# A nanobody against a universal stress protein

A phenylalanine stands on a helix of the target, a universal stress protein family protein from Intrasporangiaceae, among charged neighbours. The binding site spans this helix, a nearby strand and the N-terminal segment. Nothing here is measured: every structure and every outcome is a prediction.

Target: MTLYEAAAGPAQARSPLAGDVVAGLVHNGSAEAVARAAVREAVRRGCRVRFIQVLPPGLSEEDRADADRGTFRAALRALRGQSRVPCSFEVLEGEAGRILCERSRQAGILVIGRDLPDAVDHVAGYCQVHADCDVLTVAHLE

Starting nanobody: DVQLQESGGGLVQAGGSLRLSCAASGSTSGIVIMGWWRQAPGKEREFVARILVGGSKRLADSVKGRFTISIDSAENTLALQMNRLKPEDTAVYYCFALGFDDYWGQGTQVTVSS

Predicted structure:
């Protein structure tokens, strides 16, 4: 059985020198906009997309499955009809801002959704201050 | 279009082992998650285990330490190794795949007798 071949790469899928596009997929409704923007950046730059979903701790199994479905389907839609873009998929659990900054240290750019006006965790705001790479924020669909 | 076919179910005594297999065919290059769910009589379908593209695995707490999920690239199959089976593991086990759509197998019965 062959999973999505571009995303199933070996350890070299971690791009130590090329400065990948990191797509930060948090469970807040922005995944499709973020995935689309990340794929566009990767095509423009000629590099890979690392799709990184960050889930809050303590989700039920059903909520995790729903989050996986929503975010990974958004990534697949963003890849549809485009050039085949090398990519990988990763799920982490914890505080999204800190995790995304850590995972984007050697990235060319981090793509994330803008904080909603009444957001408590301010993931985009945190990343704009602390990330070692450029941060592109994208609007949510209202 | 993706087709999933389970095999390996059956009757086993408590403490025994079974290995389930799921063969995937069709347009499988777009699948990013494969896994197993189960449904006991009179209960809702519940998560058992899944593996992501890239190899990350998760198992439900009720089966951790007893079940192992893997992909056999040579045979193009998803496997669930079930050890130290308990009567509570009795259920129909469904193979699941996520791509552009949700794909489910027809299920295979596992019955664990006391």
């Amino acid at each position: 059985m062959t999973l999505y071949e571009a995303a199933a790469g070996p350890a070299q899928a971690r791009s130590p020198l090329a400065g990948d596009v990191v797509a930060g997929l948090v469970h807040n409704g922005s995944a499709e906009a973020v995935a689309r923007a990340a794929v566009r950046e990767a095509v423009r730059r000629g590099c890979r997309v690392r799709f990184i979903q960050v889930l809050p701790p303590g989700l039920s199994e059903e909520d995790r499955a729903d989050a996986d479905r929503g975010t990974f389907r958004a990534a697949l839609r963003a890849l549809r009809g485009q050039s085949r873009v090398p990519c990988s998929f990763e799920v982490l659990e914890g505080e999204a801002g800190r995790i995304l900054c850590e995972r984007s240290r050697q990235a060319g750019i981090l793509v994330i959704g803008r904080d909603l006006p009444d957001a408590v965790d301010h993931v985009a705001g945190y990343c704009q201050v602390h990330a070692d790479c450029d941060v592109l924020t994208v609007a949510h669909l209202e | 279009d993706v087709q999933l076919q389970e095999s390996g179910g059956g009757l086993v005594q408590a403490g025994g082992s079974l290995r389930l297999s799921c063969a995937a065919s069709g347009s499988t290059s777009g699948i990013v998650i494969m896994g197993w769910w189960r449904q006991a009589p009179g209960k809702e379908r519940e998560f058992v285990a899944r593996i992501l593209v890239g190899g990350s695995k998760r198992l439900a707490d009720s089966v951790k330490g007893r079940f192992t999920i893997s992909i056999d690239s040579a045979e193009n199959t998803l496997a669930l190794q079930m050890n130290r089976l308990k009567p509570e593991d009795t259920a129909v086990y469904y193979c699941f795949a996520l791509g552009f759509d949700d794909y489910w197998g027809q299920g295979t019965q596992v019955t664990v007798s006391s």

Residues are numbered sequentially along each chain, without an antibody numbering scheme. Every substitution is in the nanobody, and each candidate is made from, and compared with, the best design so far.

## The central phenylalanine and the helix arginines

The first candidate carries Leu52Phe in CDR2, and predicted binding is greatly reduced. The leucine rests against the target's Phe72. The phenylalanine keeps that contact and reaches the target's Asp68 and Val91, but the binder's Val53 and Ile71 lose contacts with the N-terminal segment. The larger ring may shift the binder's seating. The starting design stays.

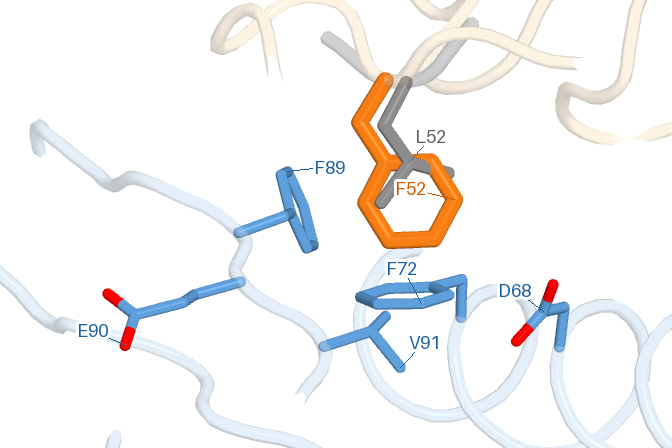
Leu52Phe near target Asp68, Phe72 and Val91, with the old side chain gray, the new one orange and the target's residues blue. Dashes in these pictures mark polar contacts in a single prediction; some don't hold up in repeat predictions, and the text doesn't count them.

With Ile31Gly in CDR1 and Asp102Gly in CDR3, predicted affinity falls sharply. Originally, the backbone of Ile31 hydrogen-bonds to that of the target's Tyr4, and Asp102 forms salt bridges with the target's Arg69 and Arg73. The candidate has no reliable pose. Lost charge pairing and added flexibility are both plausible causes, and neither substitution is kept.

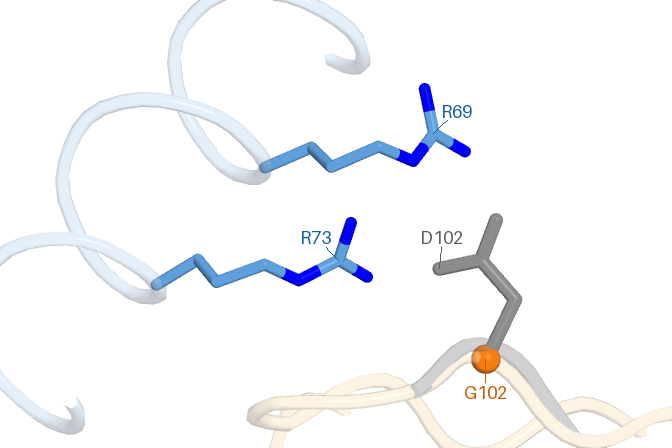
Asp102Gly, laid onto the earlier design's pose, beside target Arg69 and Arg73.

Asp102Ser alone is predicted to bind worse. Serine hydrogen-bonds to the target's Arg73, but the salt bridges are gone, and the binder's Arg58 also loses its pairing with the target's Glu61. A neutral hydroxyl seems a poor replacement for a carboxylate between arginines one helical turn apart, so aspartate stays.

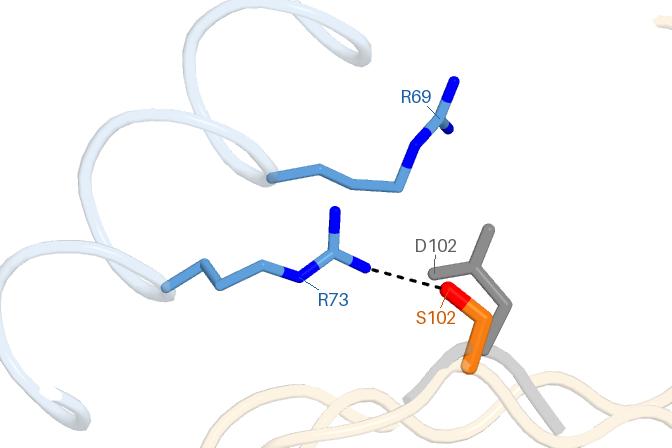
Asp102Ser beside target Arg69 and Arg73.

Combining Thr28His in CDR1 with Leu52Glu and Gly54Pro in CDR2 has a strongly negative predicted effect. Thr28 only brushes the target's Thr2 and Gly54 has no lasting contact, whereas Leu52 covers the target's Phe72. The model cannot place this candidate with confidence. A charge against the aromatic ring could be responsible, as could a proline constraining the loop, and the set is dropped.

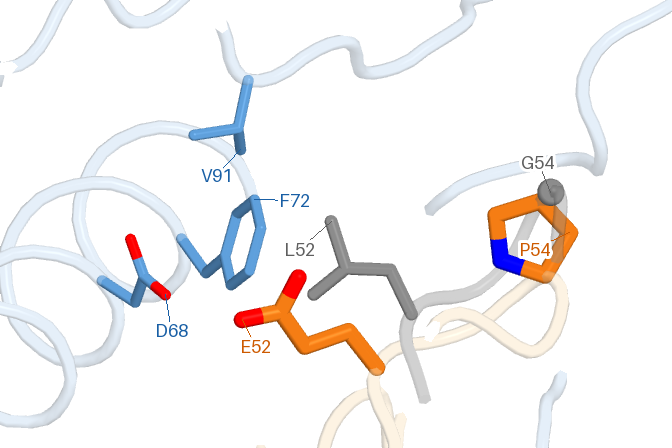
Leu52Glu and Gly54Pro near target Asp68, Phe72 and Val91.

## The N-terminal segment and the strand

Ile33Leu in CDR1 comes with Val53Glu in CDR2, and predicted binding is improved. Ile33 lies against the target's Asp68 and Phe72, while leucine only grazes Leu3 and Asp68. Position 53 trades contact with the target's Leu3 and Phe89 for Leu3 and Tyr4. The binder's Ser29 gains a backbone hydrogen bond with the target's Glu5, and its Met34 meets Leu3, although the salt bridges from Arg58 to target Glu61 and from Asp102 to target Arg69 lapse. A closer fit to the N-terminal segment may explain the gain, which cannot be assigned to either substitution alone. Both are carried forward.

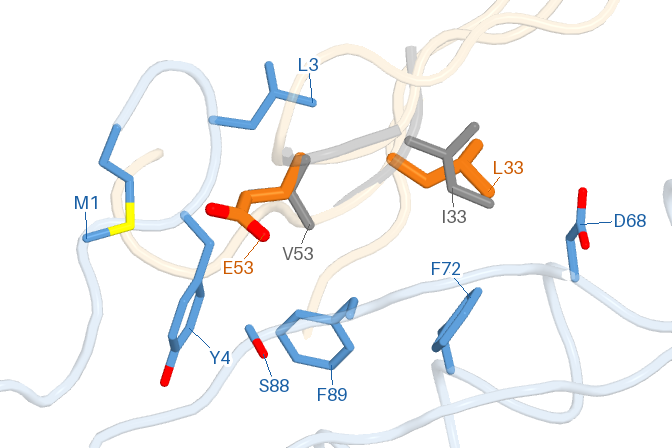
Val53Glu and Ile33Leu among target Leu3, Tyr4, Asp68, Phe72 and Phe89.

Predicted affinity rises with Ser56Gln in CDR2. The serine has no persistent partner, but glutamine lies against the target's Val91 and hydrogen-bonds to its backbone. The longer side chain apparently spans the gap to the strand, where an amide suits exposed backbone groups. This candidate becomes the best design so far.

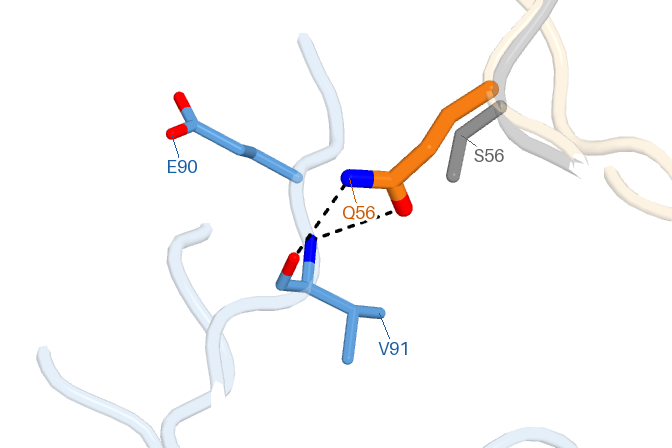
Ser56Gln beside target Glu90 and Val91.

Ile31Val in CDR1 and Asp101Glu in CDR3 leave predicted binding essentially unchanged. Valine keeps the isoleucine's contact with the target's Leu3, though not the backbone hydrogen bond to Tyr4. Neither acid at position 101 engages the target steadily. These conservative exchanges are not adopted.

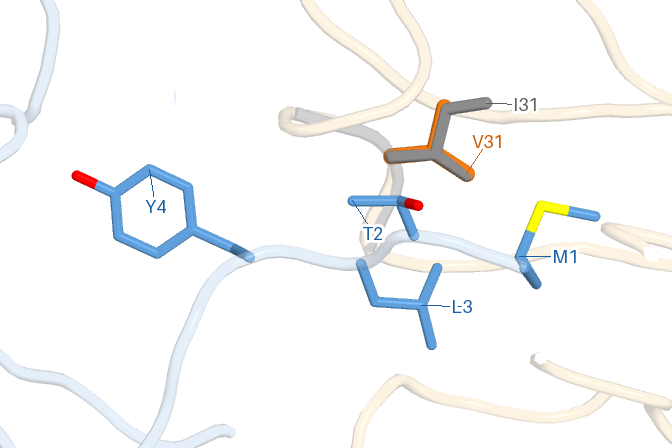
Ile31Val beside target Met1, Thr2, Leu3 and Tyr4.

## The helix face and its margins

A candidate with Arg50Lys, Gln56Leu and Arg58Asp, all in CDR2, is predicted to bind far worse. In the best design so far, both arginines form salt bridges with the target's Asp68, and Gln56 bonds to the backbone of Val91. No dependable pose emerges afterwards. Leucine cannot make that side-chain hydrogen bond, and Asp58 would bring like charge towards Asp68, but the causes cannot be separated. None is retained.

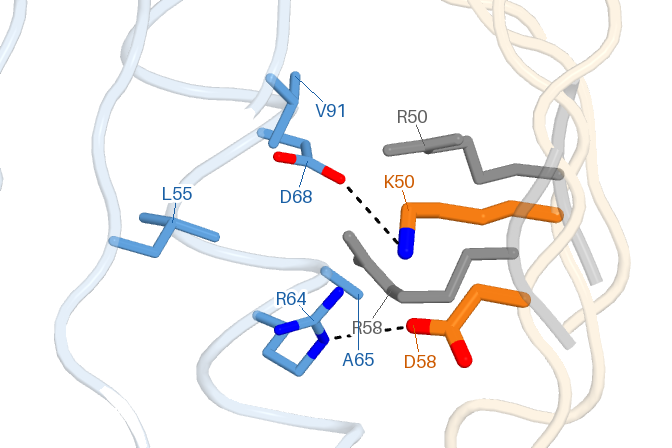
Arg58Asp and Arg50Lys near target Arg64, Ala65 and Asp68.

Leu52Phe, tried alone in this newer background, again makes predicted affinity fall steeply. In place of leucine's contact with the target's Phe72, there is now no credible pose at all. The space beside that ring seems ill suited to a second aromatic, and leucine remains.

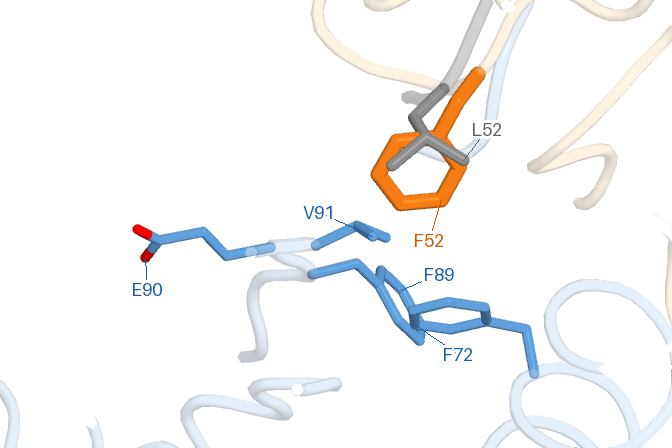
Leu52Phe near target Phe72, Phe89, Glu90 and Val91.

For Ile31Val paired with Phe96Leu in CDR3, the predicted effect is neutral. Valine again touches the target's Leu3 without the backbone bond to Tyr4, to which the binder's Leu33 now bonds. Leucine lies against the target's Arg69 as phenylalanine does, and the binder's Asp102 regains its salt bridge there. An aromatic ring appears dispensable at position 96, but the pair is not kept.

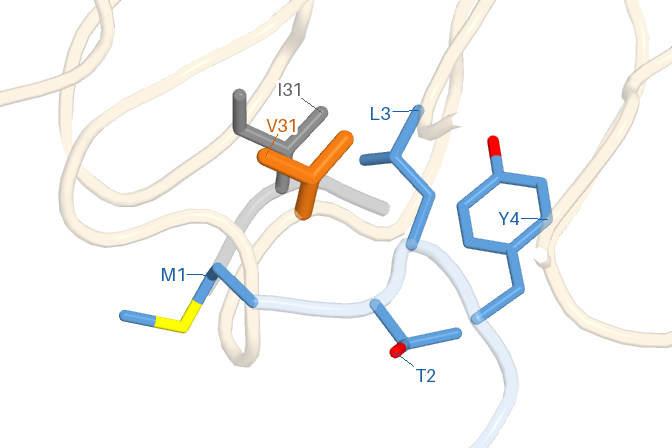
Ile31Val next to target Leu3 and Tyr4.

Thr28Phe and Gly30Trp enlarge CDR1, and predicted binding is about the same. Both original residues barely reach the target. Phe28 now meets the target's Leu3, and Trp30 spreads over its Ala7, Ala8, Leu76, Leu79, Ser83 and Cys87, while the binder's Ile71 loses Leu3. The contacts do not explain why so much added surface brings no gain, and the design stays as it is.

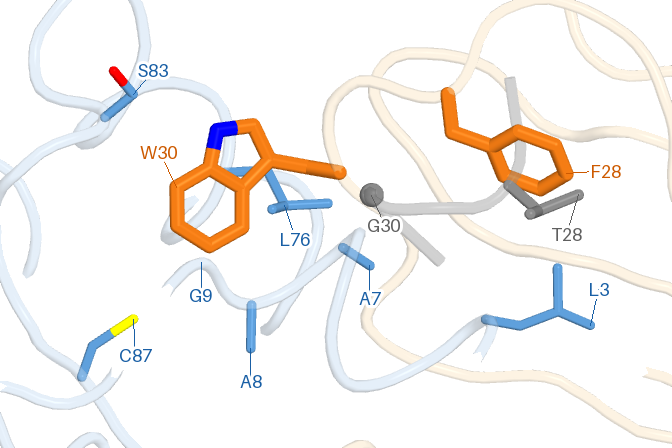
Gly30Trp and Thr28Phe among target Leu3, Ala7, Ala8, Leu76, Ser83 and Cys87.

Predicted binding is greatly reduced by Ser29Phe in CDR1 together with Leu52Asp. Phe29 meets the target's Ala7, where serine only skims the N-terminal segment. Asp52 leaves the target's Phe72 for Glu90 and the backbone of Val91, and the binder's Gln56 loses its hold on Val91. The aspartate may both give up nonpolar packing and displace a useful partner, though its effect is not isolated. Both substitutions are discarded.

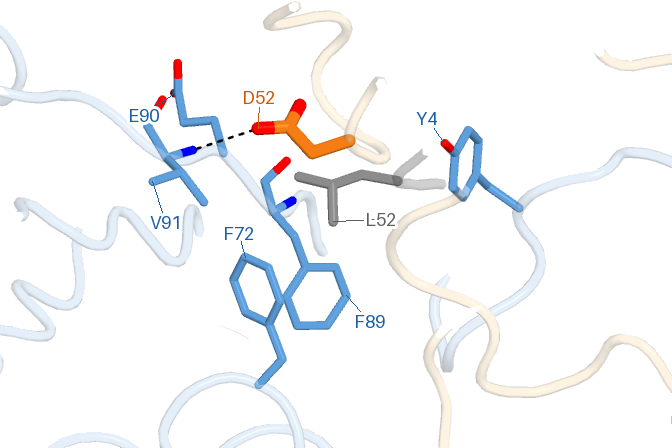
Leu52Asp near target Phe72, Glu90 and Val91.

Arg58Tyr, in CDR2, has a large negative predicted effect. Tyrosine lies against the target's Arg64 just as arginine does, but cannot form the salt bridge with Asp68. Since no other contact changes notably, the positive charge is probably what counts, and arginine stays.

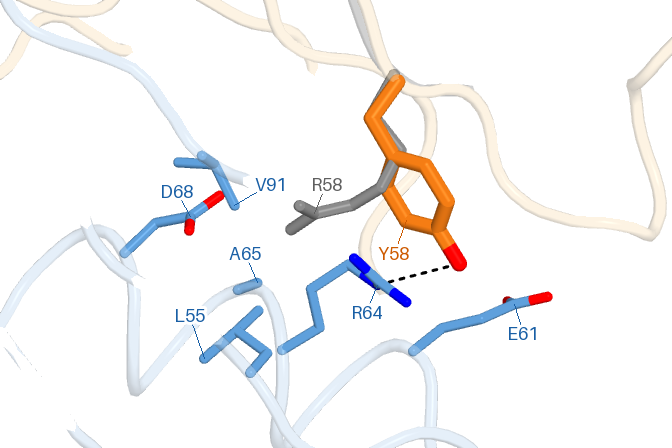
Arg58Tyr near target Glu61, Arg64 and Asp68.

## The CDR3 and CDR2 contacts along the helix

With Gly99Leu in CDR3, predicted affinity holds level. Glycine and leucine alike only graze the target's Leu76, so the added side chain seems to find nothing to fill. It is not carried forward.

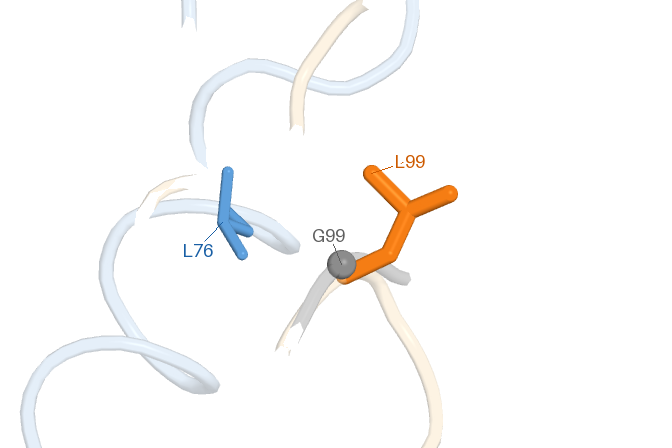
Gly99Leu beside target Leu76.

The candidate combining Glu53Ala in CDR2 with Phe100Leu and Asp101Glu in CDR3 is predicted to bind better. Alanine keeps the glutamate's contacts with the target's Tyr4 and Phe89 and gives up Leu3. Where Phe100 covers the target's Leu76 and Arg80, leucine covers Leu76 and Arg77 and makes a backbone hydrogen bond to Arg73. Glu101 brushes Arg73, whereas the aspartate has no steady contact. The binder's Gly99 also bonds to Arg73 through its backbone, and Asp102 recovers its salt bridge with Arg69. CDR3 may sit more snugly, and removing a charge beside aromatic rings may help, but the credit belongs to the set. All three are kept.

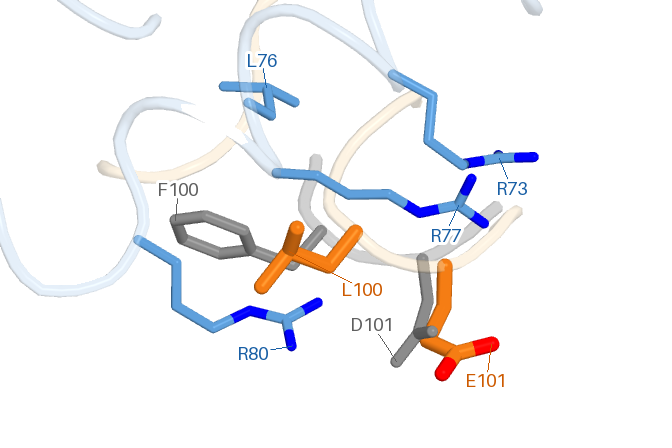
Phe100Leu and Asp101Glu near target Arg73, Leu76, Arg77 and Arg80.

Predicted affinity falls far when Thr28Ser, Leu52Phe and Gly99Ser are introduced together. Position 28 loses its faint touch on the target's Thr2, and Ser99 lacks the glycine's backbone bond to Arg73. Phe52 again extends from the target's Phe72 to Asp68 and Val91, while the binder's Ser73 loses a backbone bond with the target's Met1. Leu52Phe is the likeliest cause, given its effect alone, and the set is dropped.

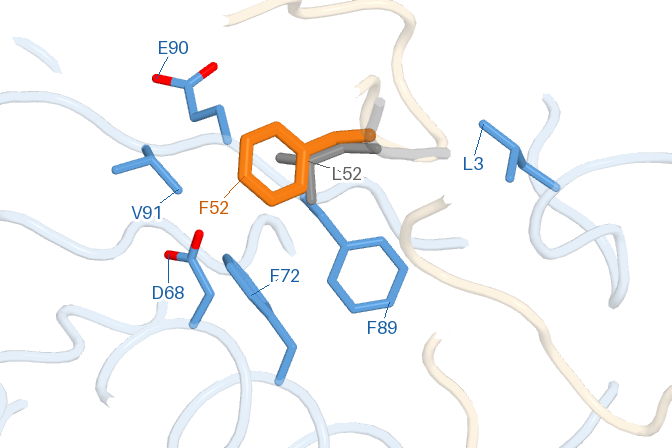
Leu52Phe near target Asp68, Phe72 and Val91.

Arg50Pro in CDR2, with Leu98Ile and Asp102Tyr in CDR3, is predicted to bind much worse. The original residues respectively pair with the target's Asp68, lie against Arg69, and pair with Arg69 and Arg73. The candidate cannot be positioned reliably. Removing both charged partners of the helix is a plausible reason, and proline may also distort the fold. None is adopted.

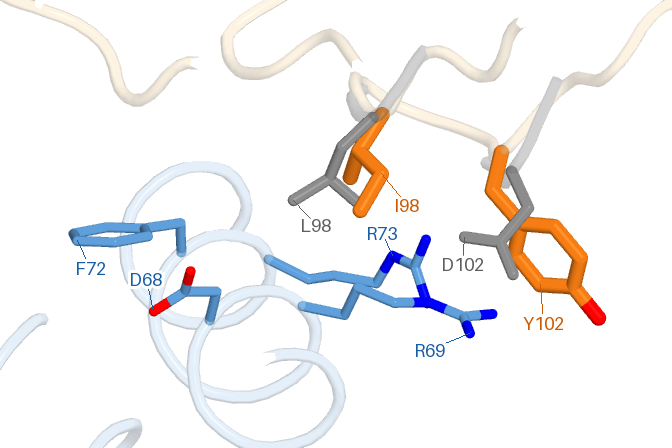
Leu98Ile and Asp102Tyr, laid onto the earlier design's pose, near target Arg69 and Arg73.

Under Leu52Phe, Ala53Ser and Arg58His, all in CDR2, predicted binding is strongly reduced. Phe52 adds the target's Val91 to its Phe72 contact, and Ser53 trades the target's Tyr4 and Phe89 for Leu3. His58 hydrogen-bonds to the target's Arg64 but lacks arginine's salt bridge with Asp68. The changes at 52 and 58 both echo earlier losses, so either may contribute. The set is not kept.

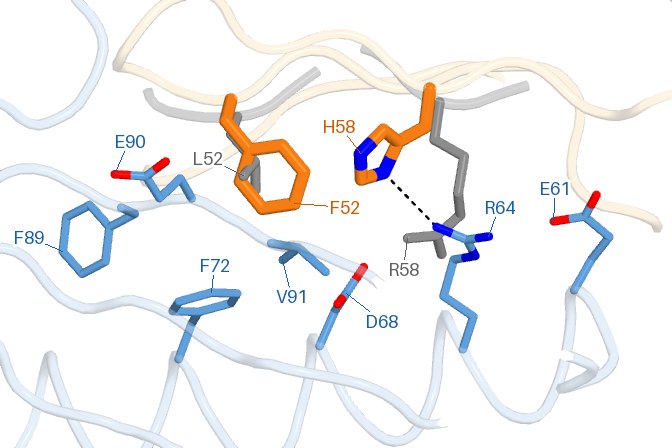
Leu52Phe and Arg58His near target Arg64, Asp68, Phe72 and Val91.

## The interface as a whole

The best design overall carries Ile33Leu, Val53Ala, Ser56Gln, Phe100Leu and Asp101Glu. It is predicted to bind far better than the starting nanobody, with a confidently modelled interface.

Final nanobody: DVQLQESGGGLVQAGGSLRLSCAASGSTSGIVLMGWWRQAPGKEREFVARILAGGQKRLADSVKGRFTISIDSAENTLALQMNRLKPEDTAVYYCFALGLEDYWGQGTQVTVSS

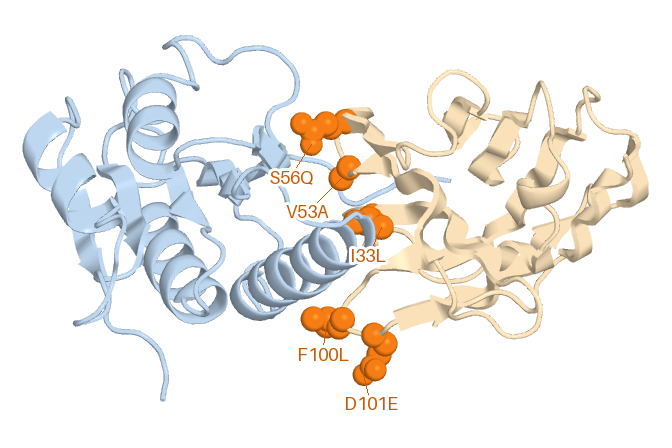
The whole final complex, with the target pale blue, the binder pale orange and the side chains that differ from the start as orange spheres.

The predictions favor a mid-sized aliphatic residue, Leu52, against the target's Phe72, with complementary charges on either side. The binder's Arg58 and Arg50 meet the target's Asp68, and its Asp102 meets Arg69 and Arg73, although Arg50 is never tested alone. They also favor Gln56, whose amide reaches the backbone of the target's Val91. With less certain individual credit, small nonpolar Ala53 suits the target's Tyr4 and Phe89, and Leu100 suits its Leu76 and Arg77. The binder's nonpolar Ile31, Met34 and Ile71 hold the N-terminal segment.

The changes to avoid are phenylalanine at position 52, probably acids there too, and loss of charge at 58 or 102. Extra bulk at 28, 30 or 99 is tolerated but brings no predicted gain.